Shaping a minibinder for a DUF946 protein

The target was a DUF946 domain-containing protein from unclassified Gammaproteobacteria, possibly one domain of a longer chain.

Target sequence: MGVEASWFCELEHTYNDKGSGGAQDVKFFQPILPPGYSMVGGYAQGNHHGPSGCVLAVRPMNDASKALLQPATNWRQIWTDENSGAQLDGSIWHPEAASPDYICLGSVAKQGYSKPNLPNYACIHQCLVEEIPTAGYIWSDAGTGASQDVAIYELHNSNGFFAVPSHNAPRTLFDIRRNTVCKF

Its site comprised strands at both ends of the chain and nearby loops. A 93-residue minibinder laid its opening strand along the target's ends, with a loop and two helices covering the neighbouring surface.

Starting binder: REEAAAVRFRIVKLTPEVIANMKGRQAEAFLDTYFADDPEEYEALRQRYAGLPRAEQAERIFKEMFGGLEPDEIDLDLPSAERRARLEELRRR

Modelled complex:
């Protein structure tokens, strides 16, 4: 019983900050997935190039393992690029699960300011999740002129990003477990 | 309900852009997965770059293993020992 966590390197662009005048560049992506896989976060990198990394997506190992994953039931807006100089309109969101037993790992970015429509986003049962240090800072909206603050940090195991509505770094983030077995 | 549950990691497919440009912690995360069943072999490769940060070690190892290859030449579905033997054969060219 469990989930299969696969690295996907075929990613599609979802938002970037070209034209913002910010201190740093950023480009956001999400994985292109075959049927049966669910994303667990978007991918971000600190430049405007094509993707130079991959991100995890998950599927249940069998029918019984479907209980380890739940779809996102709502989305919390973390940031919009309103009043920045960026050419695209964009926003960053974090998913929410219906039950506290499930944890949603990575954030997503999209064009526009409306909630994402991602029925294939999965939040993961907490027994397969651990709280670990971030893999590091990726980007913030500093210098863009945006009305809100955001900084994004890399998730070590799942390789997605997590968005914080401030410029204060978190010490740890929730991420998928490696090299362990849990009781479910 | 009490059952043992685990995460199984795998890699689906690399892209030409990722092969050419993967760096730092991205390479580290990839190689941690690639060598999950063979940690001793990975450690031996990292010893070639002892003294460098782990992310830099991984970047150099990744480039040595996969640099210049096309995605279709890399079969990530093979068993780990077979994957390595095939990769070594490709590097001899």

Every structure and binding outcome here was predicted by computer, not measured. Each variant changed the binder and was compared with the reference, the best design up to then.

We began with A5L+V7M+A29N, and computed binding went up. In the binder's second helix, A29 had simply rested on target W7. Asparagine kept that contact and added hydrogen bonds to target N159, R178 and the H156 backbone, a plausible gain for an amide among polar groups. In the strand, L5 traded target L68 and C182 for L128, while M7 retained target I176. No change could take sole credit, and together they formed the new reference.

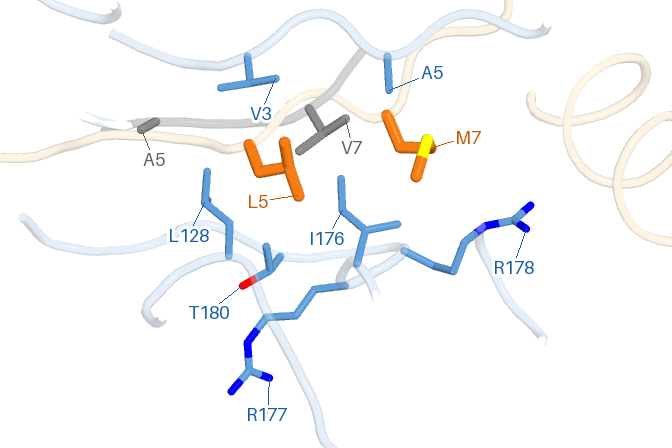
A5L and V7M near target V3, L128 and I176, with old side chains gray, new ones orange and target residues blue. Only one of the repeated predictions is pictured each time, with dashes for its possible hydrogen bonds; the description keeps to bonds found in a majority of the models.

With E3A, computed binding rose again. The glutamate had only grazed the target's ends, whereas alanine nestled against target L68 and F184 and paired its backbone with C182. Binder A5 had originally held much the same spot, so the strand had apparently slid along, placing a small nonpolar residue on a hydrophobic patch. This became the reference.

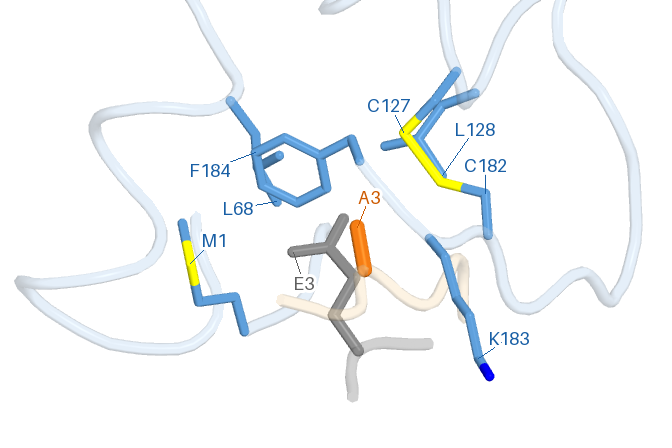
E3A beside target L68, C182 and F184.

R1F+L5Q+R10A sent computed binding down. F1 still held target F184, but Q5 gave up leucine's packing against target V3, I176 and R178. In the binder's loop, A10 lost the salt bridge to target E4, though it also removed a like charge near target R59. Either the lost packing or the lost bridge could have been responsible.

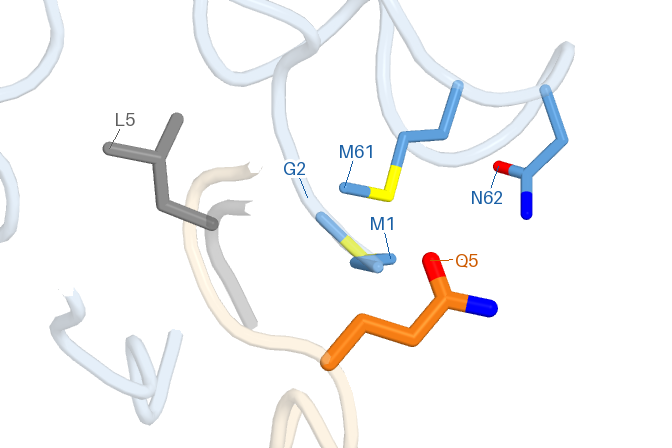
L5Q with target M1, G2 and M61.

Next came V18Y, and computed binding fell sharply. Valine, in the binder's first helix, had fitted against target S52, G53 and C54. Tyrosine kept these and reached target C9, but binder E17 left target S52. The ring was perhaps too bulky for this loop, although the contacts did not explain so large a loss.

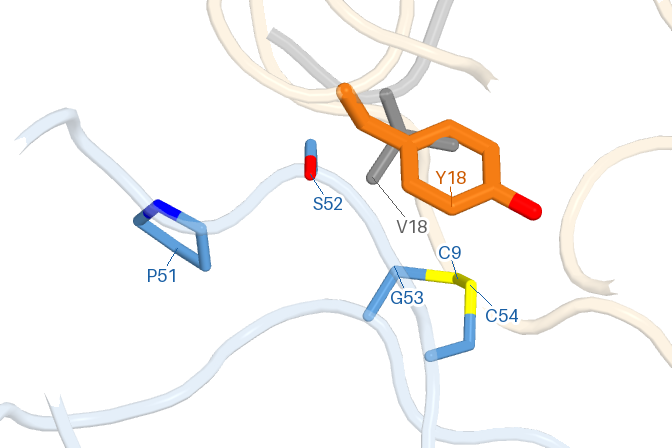
V18Y against target C9, S52, G53 and C54.

For R8L+E17M+R25L, computed binding dropped steeply. Binder R8 had lain against target E4, E17 along target G50 to S52, and R25 against target H156. With these charged residues all made hydrophobic, no reliable bound arrangement emerged, so the cause could not be traced.

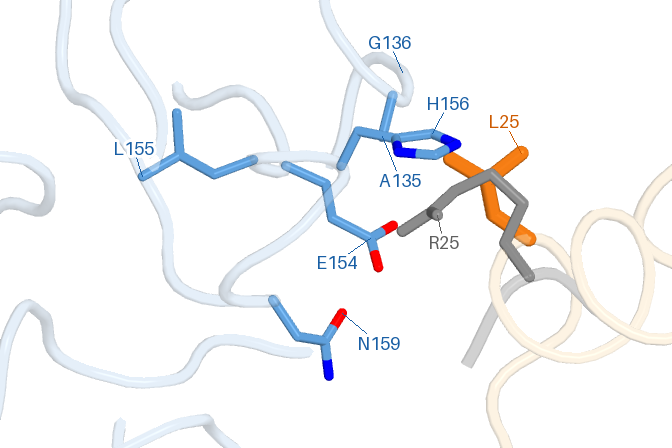
R25L with target A135, E154 and H156.

R25Q left computed binding about level. Arginine had hydrogen-bonded to the backbone of target H156. Glutamine also bonded to that residue and touched target A135, suggesting that this helix position did not need a positive charge. The reference stayed.

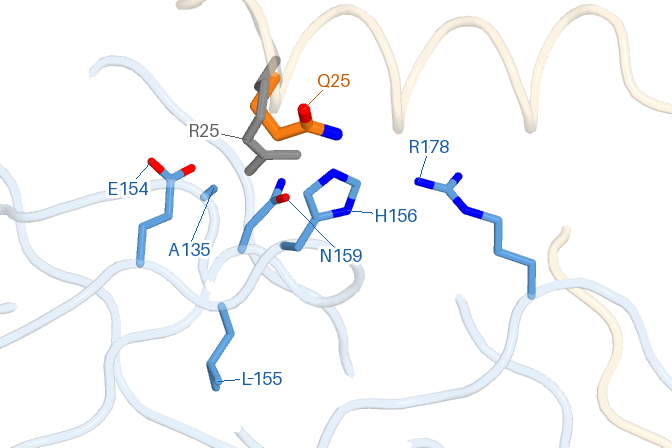
R25Q near target A135 and H156.

When we came to N29V, computed binding went far down. Valine packed against target W7 and H156, but its side chain could not replace asparagine's hydrogen bonds to target N159, R178 and the H156 backbone. This single change pointed to that polar network as a major support.

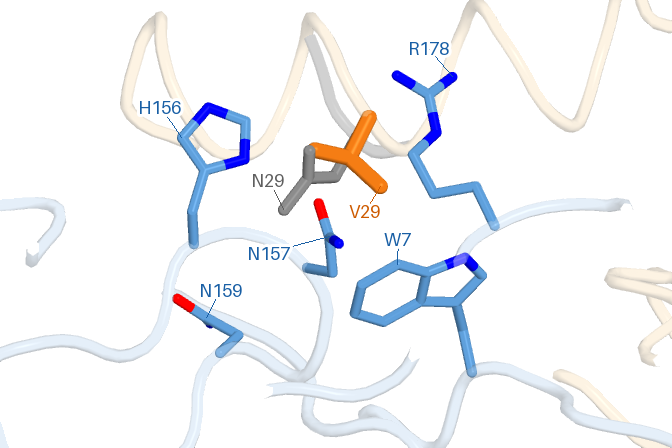
N29V among target W7, H156, N159 and R178.

R8W brought a large fall in computed binding. Arginine had sat by target E4, its backbone bonded to target A5 and S6. Tryptophan instead lay against target W7, L56, N157 and R178, and the binder shifted, losing the pairing of its R1 with target F184. The large ring seemed to find hydrophobic company at the expense of strand alignment.

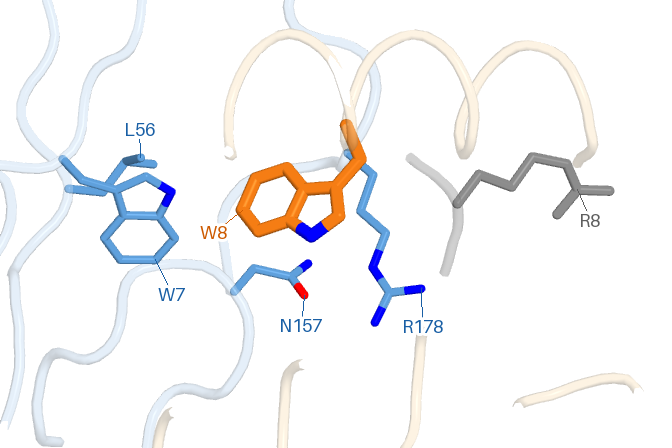
R8W with target W7, L56, N157 and R178.

At the same position, R8N made little difference to computed binding. Asparagine lost the packing against target E4 but preserved the backbone bonds to target A5 and S6. Those bonds apparently mattered more than arginine's length or charge. The reference was retained.

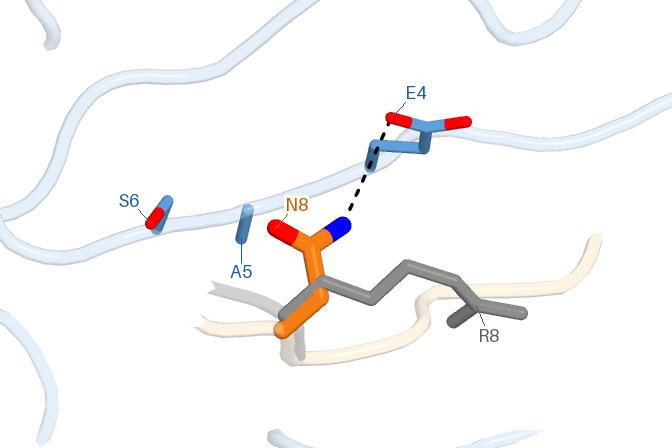
R8N alongside target E4, A5 and S6.

Under T15V+M22Y+Q26R, computed binding declined steeply. Binder position 15 lost its hold on target C9 and E10. Y22, replacing a barely engaged methionine, met target E12, I32 and L33, while R26 exchanged glutamine's hydrogen bond with target E154 for a salt bridge to E12. The new partners did not appear to compensate for the old.

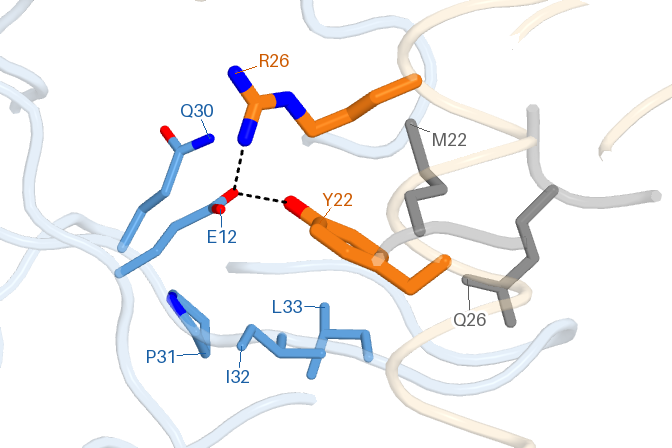
Q26R and M22Y near target E12, I32 and L33.

R1K held computed binding roughly steady. At the tip of the binder's strand, lysine packed on target F184 and paired with its backbone just as arginine had. One long, basic side chain seemed as suitable as the other, and the reference kept arginine.

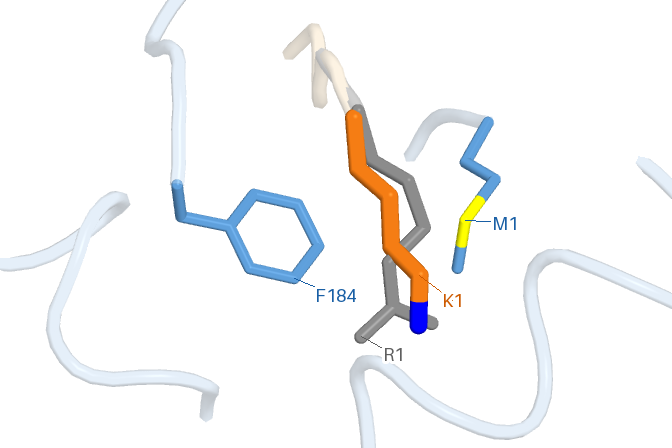
R1K beside target M1 and F184.

Then came A3E+V12T+N29A, for which computed binding sank a long way. E3 left target L68 and F184 for V181, and A29 kept target W7 without the hydrogen bonds. In the binder's loop, T12 added bonds to the W7 backbone. The loss was consistent with undoing earlier gains at positions 3 and 29, though their shares could not be separated.

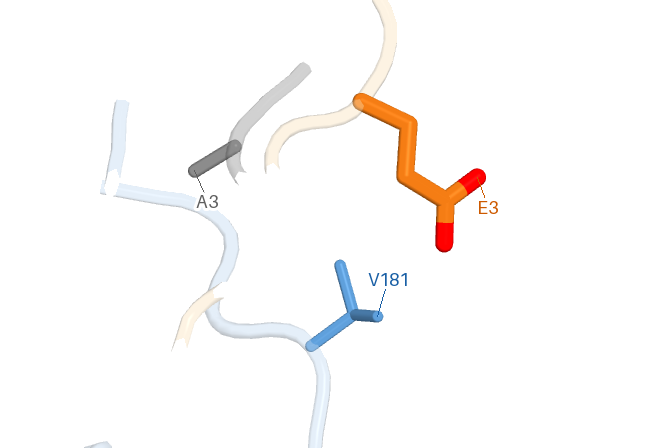
A3E next to target V181.

R1Q+A4R+R25K lowered computed binding greatly. Q1 kept target F184, and R4 preserved alanine's backbone pairing while adding contact with target M61 and V181. K25 still touched target H156 but no longer bonded to it, and binder E17 withdrew from target P51 and S52. These modest differences did not readily explain the size of the drop.

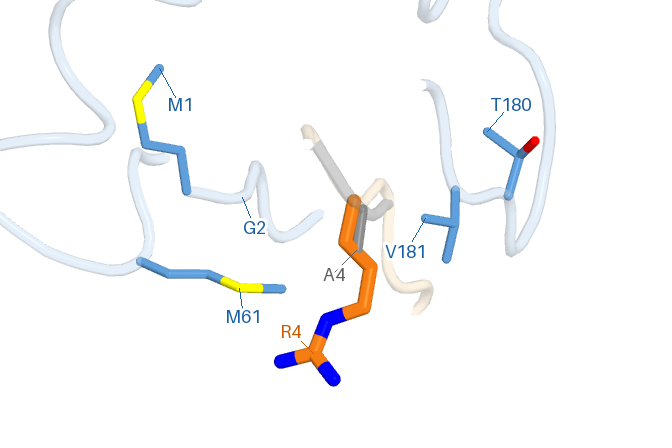
A4R with target M1, M61 and V181.

With L5E+K13Q+V18A, computed binding went down heavily. E5 lost leucine's packing on target V3, I176 and R178, and the binder moved. A18 touched target C9 in place of S52 to C54, while binder position 13 remained marginal. A charge in a largely hydrophobic seat and an undersized residue at 18 were both plausible causes.

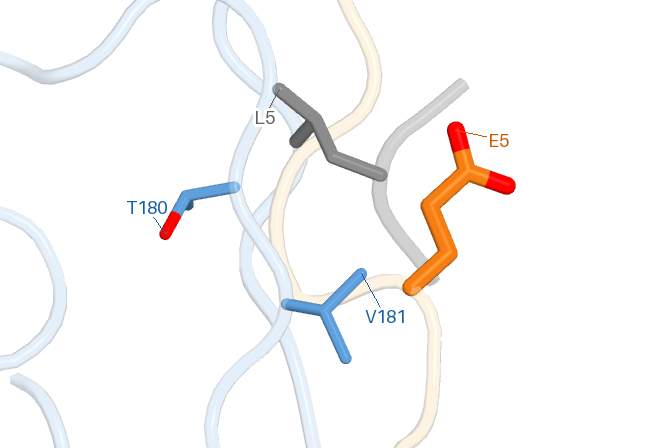
L5E near target T180 and V181.

A4V+L5A+R25P took computed binding down. The strand slid back toward its starting alignment, with A5 on target L68 and C182, and V4 against target V181 instead of pairing with M1 and V3. P25 touched target A135 and lost the H156 bond. Leucine at 5 may have helped hold the alignment, but these changes did not isolate it.

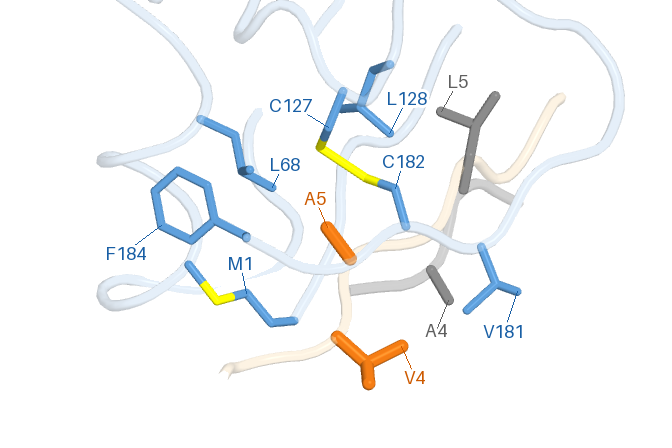
L5A and A4V with target L68, V181 and C182.

R1M+N21H+N29A produced a deep drop in computed binding. Binder R1 had held target F184, N21 had only brushed target S52, and N29 had supplied the polar network. The variant had no dependable placement on the target, so removal of that network was only a likely contributor.

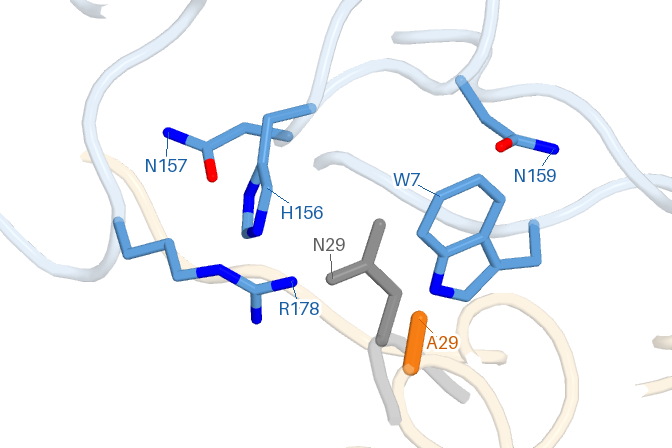
N29A with target W7, H156, N159 and R178.

For N29H, computed binding went down. Histidine kept target W7 and the bond to the H156 backbone, but lost those to target N159 and R178. Binder D32 also lost its salt bridge to R178. Partial retention of the network may explain why histidine fared less poorly than valine.

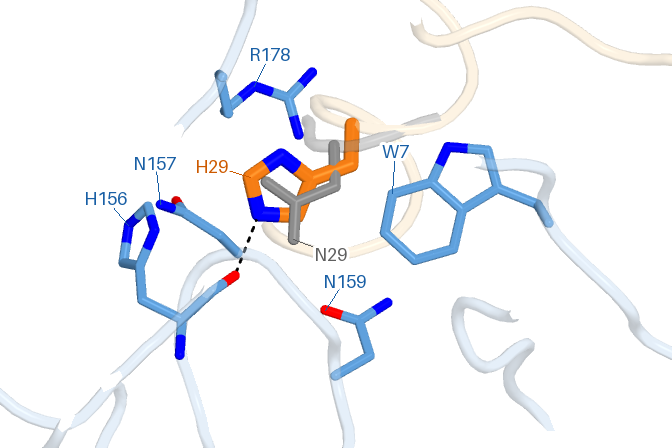
N29H among target W7, H156, N159 and R178.

The best design overall therefore carried E3A+A5L+V7M+A29N. Its computed binding was far above that of the start, and its interface was predicted with confidence.

Final binder: REAALAMRFRIVKLTPEVIANMKGRQAENFLDTYFADDPEEYEALRQRYAGLPRAEQAERIFKEMFGGLEPDEIDLDLPSAERRARLEELRRR

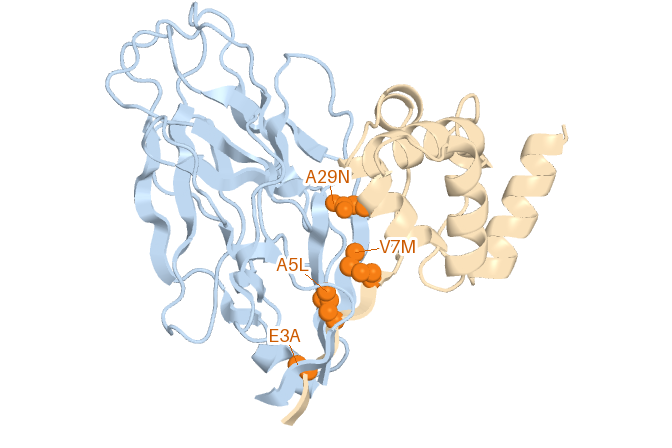
The final complex, with the target pale blue, the binder pale orange and side chains that differ from the start as orange spheres.

What did this target want? The predictions favored a binder strand paired with both of the target's ends. They preferred small, nonpolar alanine at binder position 3, against target L68 and F184. Leucine at 5 and methionine at 7 filled largely hydrophobic surfaces, though neither was tested alone. In the helices, the clearest preference was for asparagine at 29, packing on target W7 and bonding to H156, N159 and R178, while medium-sized valine at 18 suited the target's S52 to C54 loop.

The predictions allowed arginine or lysine at binder position 1, arginine or asparagine at 8, and arginine or glutamine at 25. They argued against large rings at 8 or 18, glutamate at 3, any tested replacement for N29 and, less certainly, polar residues at 5. Extra contacts were not enough when the strand pairing or the polar network gave way.